Designing a nanobody against an Imperialibacter HMA domain

How do you get a flexible loop to settle on a surface where acidic side chains, hydrocarbon and backbone lie close together? Each polar group it buries gives up water and needs a new partner. That was the problem posed by an HMA domain-containing protein from an unclassified Imperialibacter. Every structure and binding effect here was computed, and none was measured.

The target sequence: MNSTVTNEVLVFKTNIRYKKDVSKIMPLLESDNRVMEWNVDQMDVDNVLRIASGGLHPTEVITMIQTAGYFCEELPD

The starting nanobody: QVQLVESGGGLVQPGGSLRLSCVDSRSISRFSIANWYRQAPGKERELVAALGRDGSTNYADSVKGRFTISRDNAKNTVYLQMRDLKPEDTAVYYCNLESLFNPEGSPWGQGTQVTVSS

Predicted complex (target, then binder):
Amino acid sequence: MNSTVTNEVLVFKTNIRYKKDVSKIMPLLESDNRVMEWNVDQMDVDNVLRIASGGLHPTEVITMIQTAGYFCEELPD
Amino acid sequence: QVQLVESGGGLVQPGGSLRLSCVDSRSISRFSIANWYRQAPGKERELVAALGRDGSTNYADSVKGRFTISRDNAKNTVYLQMRDLKPEDTAVYYCNLESLFNPEGSPWGQGTQVTVSS
């Protein structure tokens, strides 16, 4: 099957602020095979979550993060 | 944005061991390619060890069998375990991460000094 699916970078504003917050979302991101890389910019006022993925829709990420108890909104800019 | 902080260096006798650490002080990242470089005074910076996205490792011939690169995802930390240290290992050691978010690699940090003297 075609393996040329380009990774997409998804960017979100969150309130994932502290190490304990990242610890709660980490297993969710790590367990999804579509997630190639991710980071949380803890120094940014928006606590930006970046995800490099293949085939992961922004609404799926928003649902995942909100279910863990955190704010999550797709950043258009 | 990646901002790296290296630590764990120091003064050690030949044959000794040190473990260097590298953390991103600004963010938490997964699946990065990690590299350790070193630079002795008056010499060019050289690659010492690399840890690939798939877990594969590569080492400079001069350190093979003595140095081990590794990663602890829970601590968001990359390590360089150095054993059987020799005077020629004396240098400032730098880590560098490559990622899908920053394919040109991370900016250089201040590094951590390793001094091996008898």

Numbering runs sequentially along each chain, without an antibody scheme, and all mutations were in the binder. Initially, its CDR1 arginines R26 and R30 formed salt bridges with target D41 and E30, and R53 in CDR2 formed one with target E37. In CDR3, L100 and F101 lay against the target's strands.

What the R30→N variant did to predicted binding, relative to the start, was essentially nothing. In CDR1, the salt bridge to target E30 became a hydrogen bond, and new hydrogen bonds reached the backbone of target W38. These may have offset the lost charge pair. The starting design stayed.

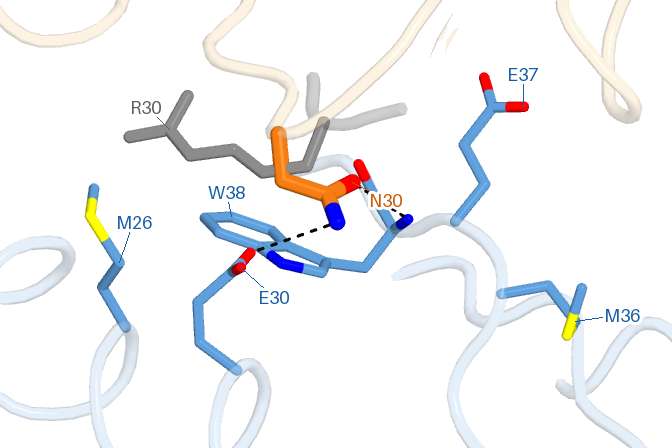
R30→N near target E30, E37 and W38, with the old side chain gray, the new one orange and target residues blue. Here and below, any dashes link polar atoms that lie close in one sampled model; the discussion ignores those that don't recur across predictions.

With R30→N + F101→L, the binder was expected to hold the target much as before. Asparagine again reached target E30 and W38, while leucine kept the phenylalanine's contacts except target I51. A smaller hydrophobic group seemed tolerable here, but neither mutation was adopted.

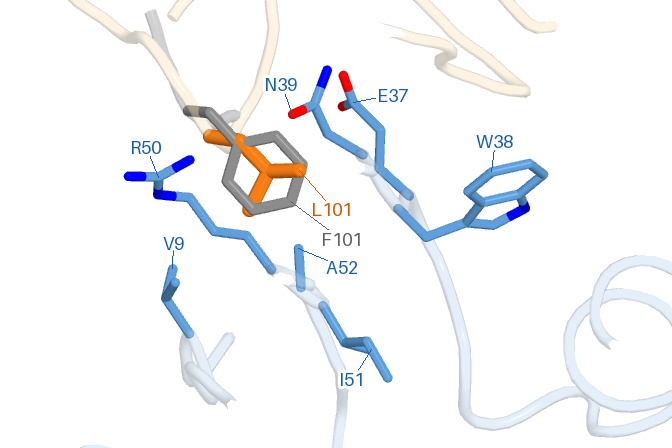
F101→L among target V9, E37, W38, N39, R50, I51 and A52.

For F31→I + F101→E, the predicted strength of binding shrank sharply. No reliable bound arrangement emerged, so there were no new contacts to read. Putting a carboxylate against target V9 and A52, near acidic E37, was a plausible cause, though the CDR1 mutation could also have contributed.

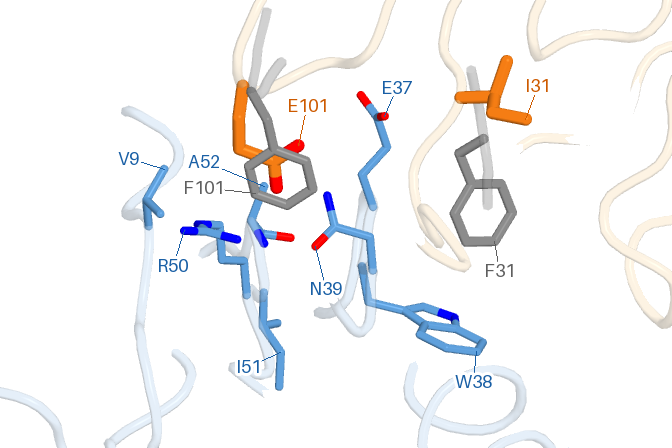
F31→I + F101→E laid onto the earlier pose, with target V9, E37, R50 and A52.

L100→R did next to nothing to modelled binding. Arginine kept the backbone hydrogen bond to target E37 and the packing on E37 and A52, presumably through its hydrocarbon stem, but its charge found no salt bridge. Leucine stayed.

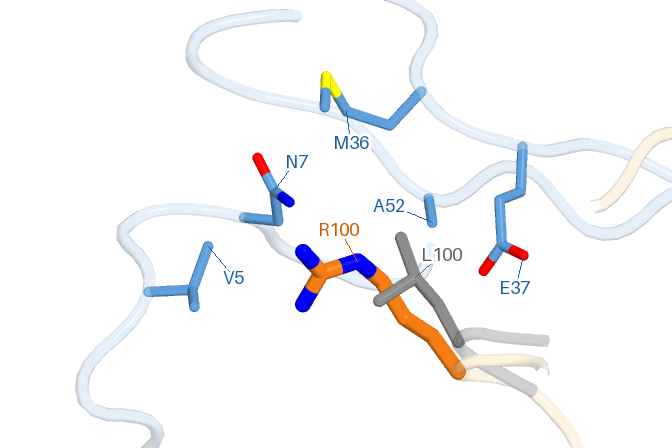
L100→R beside target M36, E37 and A52.

With S27→I, the binder was predicted to bind more avidly. The CDR1 serine had only grazed the target, whereas isoleucine packed against target N39 and D41, probably covering more surface. This became the best design so far.

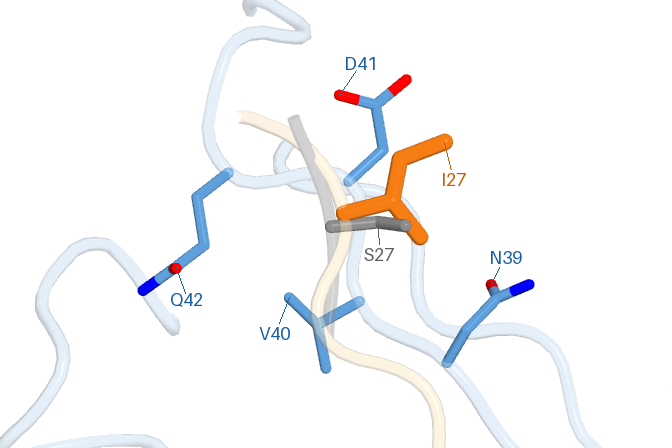
S27→I beside target N39, V40, D41 and Q42.

For I28→T + R30→G, computed binding grew stronger. Threonine kept the contact with target V22 and the backbone pairing with V40, adding packing on W38 and a hydrogen bond to Q42. Glycine gave up the salt bridge to target E30 but retained backbone pairing with W38. CDR1 seemed to grip the target's strand largely through its main chain. Both mutations were carried forward, their separate contributions unknown.

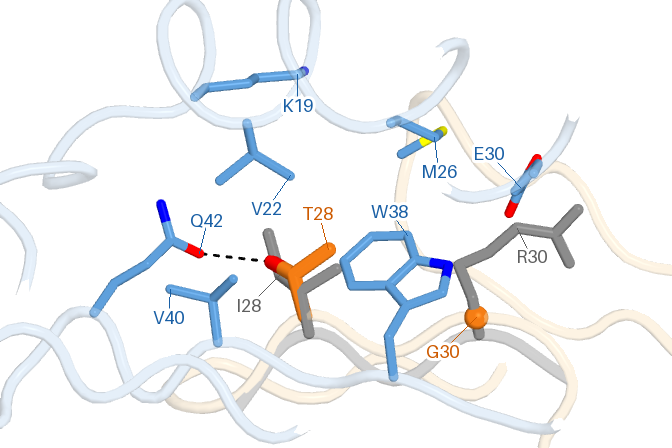
I28→T + R30→G with target V22, E30, W38, V40 and Q42.

What L100→R did to predicted binding on this new background was, again, very little. Arginine traded packing on target A52 for M36 and preserved the backbone bond to E37. It was not kept.

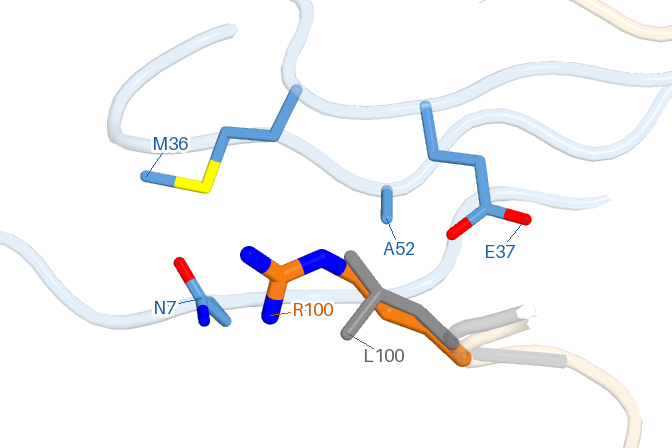
L100→R with target N7, M36, E37 and A52.

With G30→S, the binder was expected to bind less avidly. Serine retained the backbone pairing with target W38 and even added a hydrogen bond there. However, binder F31 lost its packing on target E30 and M36, and binder R53 switched from target E37 to E30. Perhaps even a small side chain disturbed its neighbours. Glycine stayed.

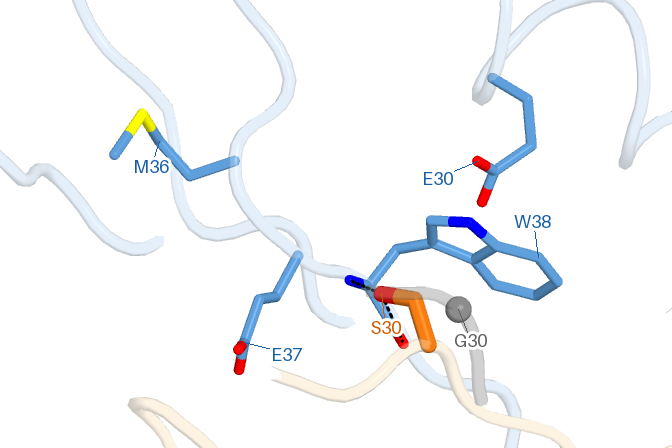
G30→S near target E30, M36, E37 and W38.

For S99→G, the modelled strength of binding rose. This CDR3 serine had hydrogen-bonded to target E37, which glycine hardly reached, and binder S29 and F101 lost packing on target N39. The contacts did not explain the gain, though glycine may have eased the loop's conformation. This became the best design so far.

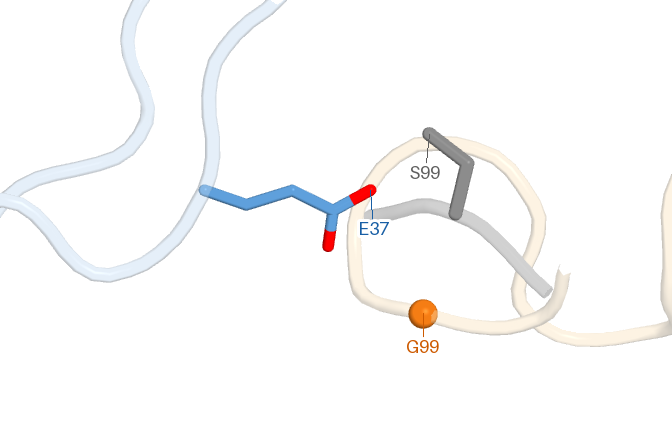
S99→G beside target E37.

F101→W greatly reduced predicted binding. Tryptophan kept most of the phenylalanine's partners but lost target W38, while binder L100 lost target A52. The larger ring may have been too bulky to seat properly, and it was not retained.

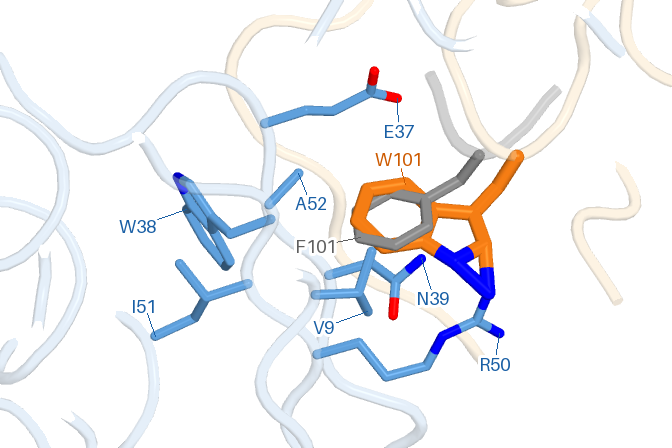
F101→W among target V9, E37, W38, R50, I51 and A52.

With G30→R + L100→E, the binder was expected to bind far less avidly. Arginine restored the salt bridge to target E30, but the backbone pairing with W38 disappeared, as did that between binder R26 and target Q42. Glutamate hydrogen-bonded to target N7 yet sat against acidic E37. Lost strand pairing and charge repulsion could both have mattered.

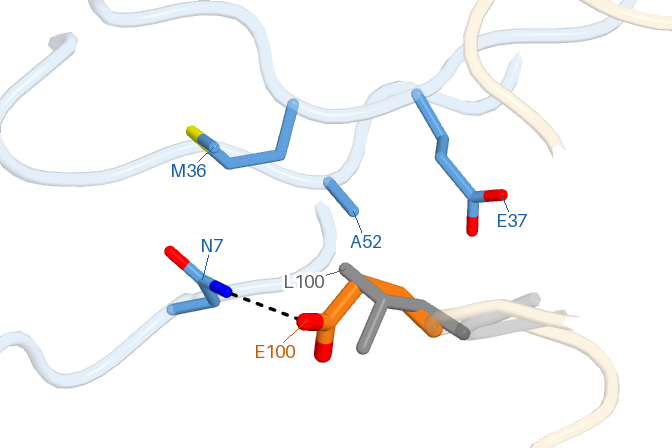
L100→E with target N7, M36, E37 and A52.

For S32→T, predicted binding strengthened. The CDR1 serine had scarcely met target E37, whereas threonine packed against it, and binder F101 gained a backbone hydrogen bond to the same residue. One extra methyl group apparently snugged up the fit, giving the new best design so far.

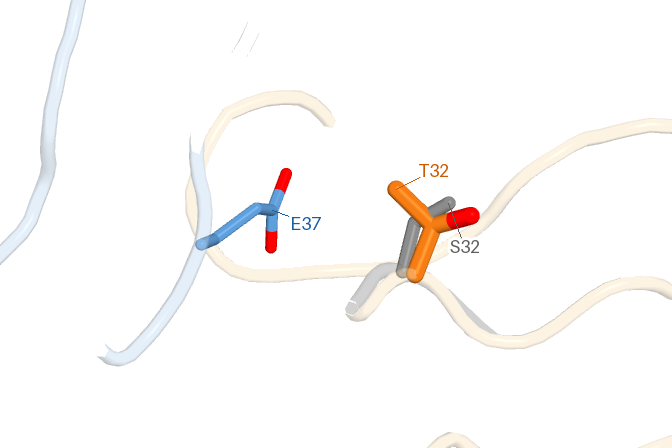
S32→T beside target E37.

What G30→W + L100→Y did to computed binding was cut it severely. Tryptophan added packing on target M26, E30 and W38, and tyrosine reached N7. But binder F31 lost target V35 and M36, and binder F101 lost its backbone bond to target E37. Either ring may have displaced its neighbours, and neither was kept.

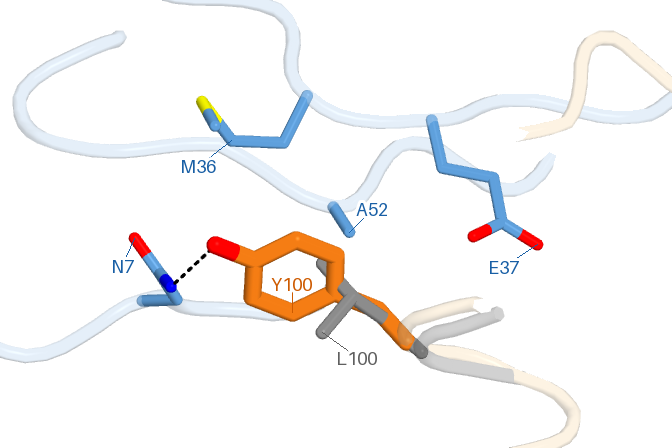
L100→Y near target N7, M36, E37 and A52.

With I27→S + F31→R, the binder was predicted to grip more tightly. Serine exchanged packing for a hydrogen bond to target N39. Where phenylalanine had only packed, arginine formed a salt bridge with target E30 and hydrogen bonds to the backbone of E30, D32 and V35. Carbonyl oxygens around a helix end suit a guanidinium group well. Since isoleucine had earlier beaten serine, arginine was the likelier contributor, though it was not tested alone. The pair became the best design so far.

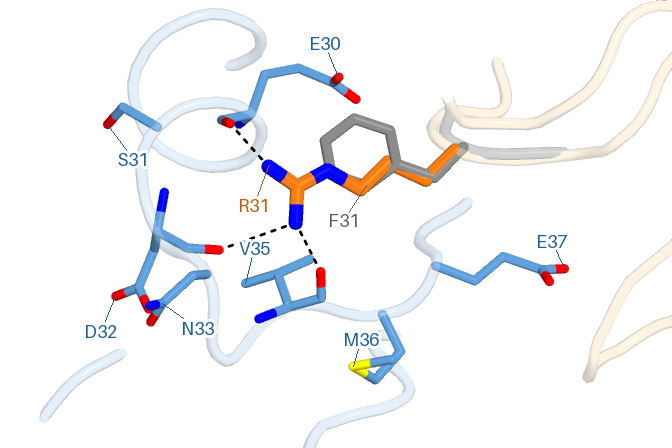
F31→R with target E30, D32, V35 and M36.

For F101→S, the predicted strength of binding fell steeply. Phenylalanine had packed on target V9, E37, W38, R50, I51 and A52, while serine merely brushed N39. Binder L100 picked up some of those partners, but apparently could not make up for the missing ring.

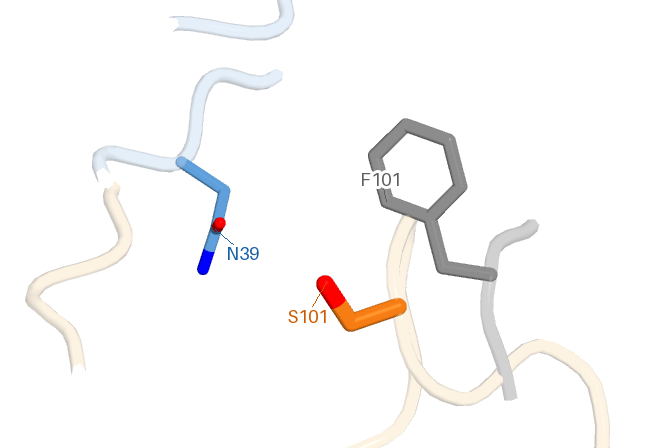
F101→S near target N39, with the old binder laid onto the new pose.

R26→Y + L100→K weakened modelled binding greatly. Tyrosine kept the backbone pairing with target Q42 and M43 but lost the salt bridge to D41. Lysine kept its backbone bond to target E37 but no longer packed on it. Because position 100 had tolerated a positive charge before, suspicion fell more on position 26, without proof.

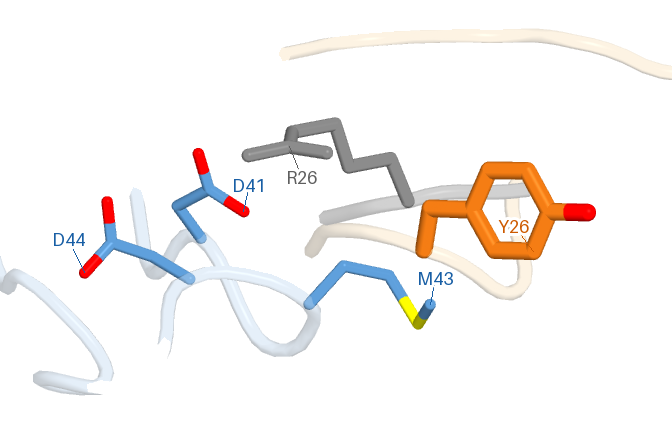
R26→Y beside target D41, M43 and D44.

With G30→S on this background, the binder was expected to bind far less avidly. Serine hydrogen-bonded to target E30 and kept the pairing with W38, but binder R31 lost its bond to target D32, and binder F101 its backbone bond to target E37. Once more, a side chain here seemed to unsettle other contacts.

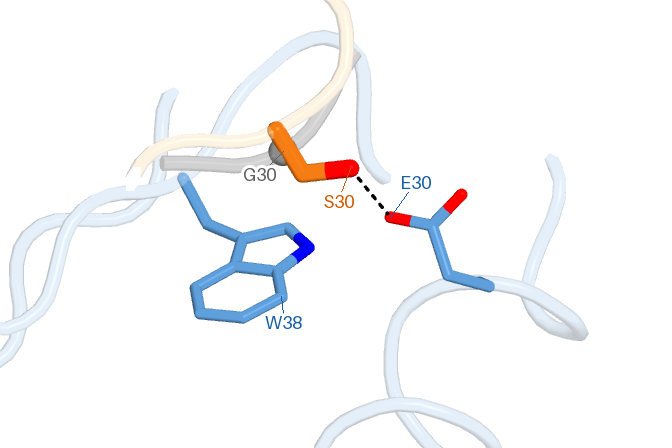
G30→S between target E30 and W38.

For R26→L + S27→T, computed binding diminished. Leucine lost the salt bridge to target D41 and the backbone pairing with M43, while threonine packed on N39 instead of hydrogen-bonding to it. These lost polar contacts plausibly explained the decline, and neither mutation was kept.

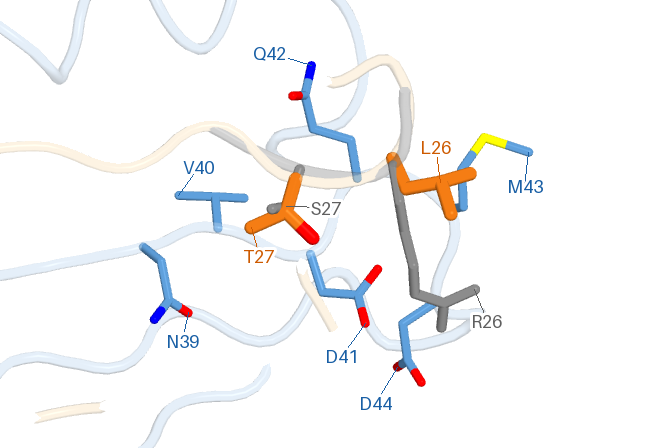
R26→L + S27→T along target N39, D41, Q42 and M43.

The overall best design therefore carried I28→T + R30→G + F31→R + S32→T + S99→G, with position 27 back at serine. It was predicted to bind far better than the start, with a confidently modelled interface.

Its sequence: QVQLVESGGGLVQPGGSLRLSCVDSRSTSGRTIANWYRQAPGKERELVAALGRDGSTNYADSVKGRFTISRDNAKNTVYLQMRDLKPEDTAVYYCNLEGLFNPEGSPWGQGTQVTVSS

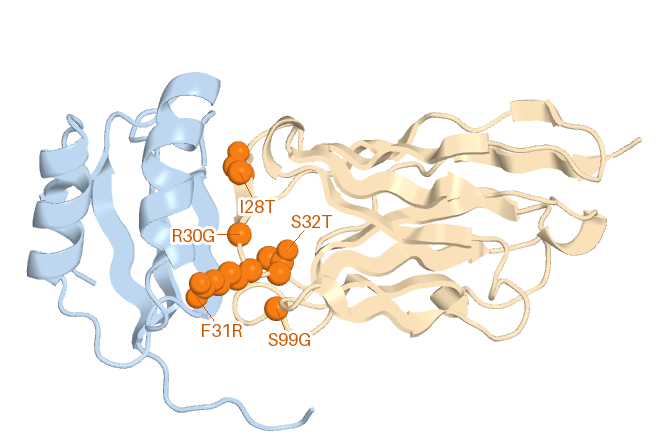
The final complex, with the target pale blue, the binder pale orange and side chains that differ from the start as orange spheres.

So what did this target want? The predictions favored a CDR1 running along target W38 to M43, paired backbone to backbone through binder positions 26, 28 and 30. They favored glycine at 30, threonine at 32 against target E37, and glycine at 99. Arginines at 26 and 31, facing target D41 and E30, and threonine at 28 were also favored, though that evidence came from paired mutations.

In CDR3, the predictions favored a medium-sized hydrophobic side chain at 101, phenylalanine or possibly leucine, over target V9 and A52. Position 100 accepted leucine or arginine, both keeping the backbone bond to target E37. They argued against tryptophan or serine at 101, against replacing glycine 30 once it was in place and, less certainly, against acidic residues at 100 or 101. Throughout, a new contact was worth judging by what its neighbours lost.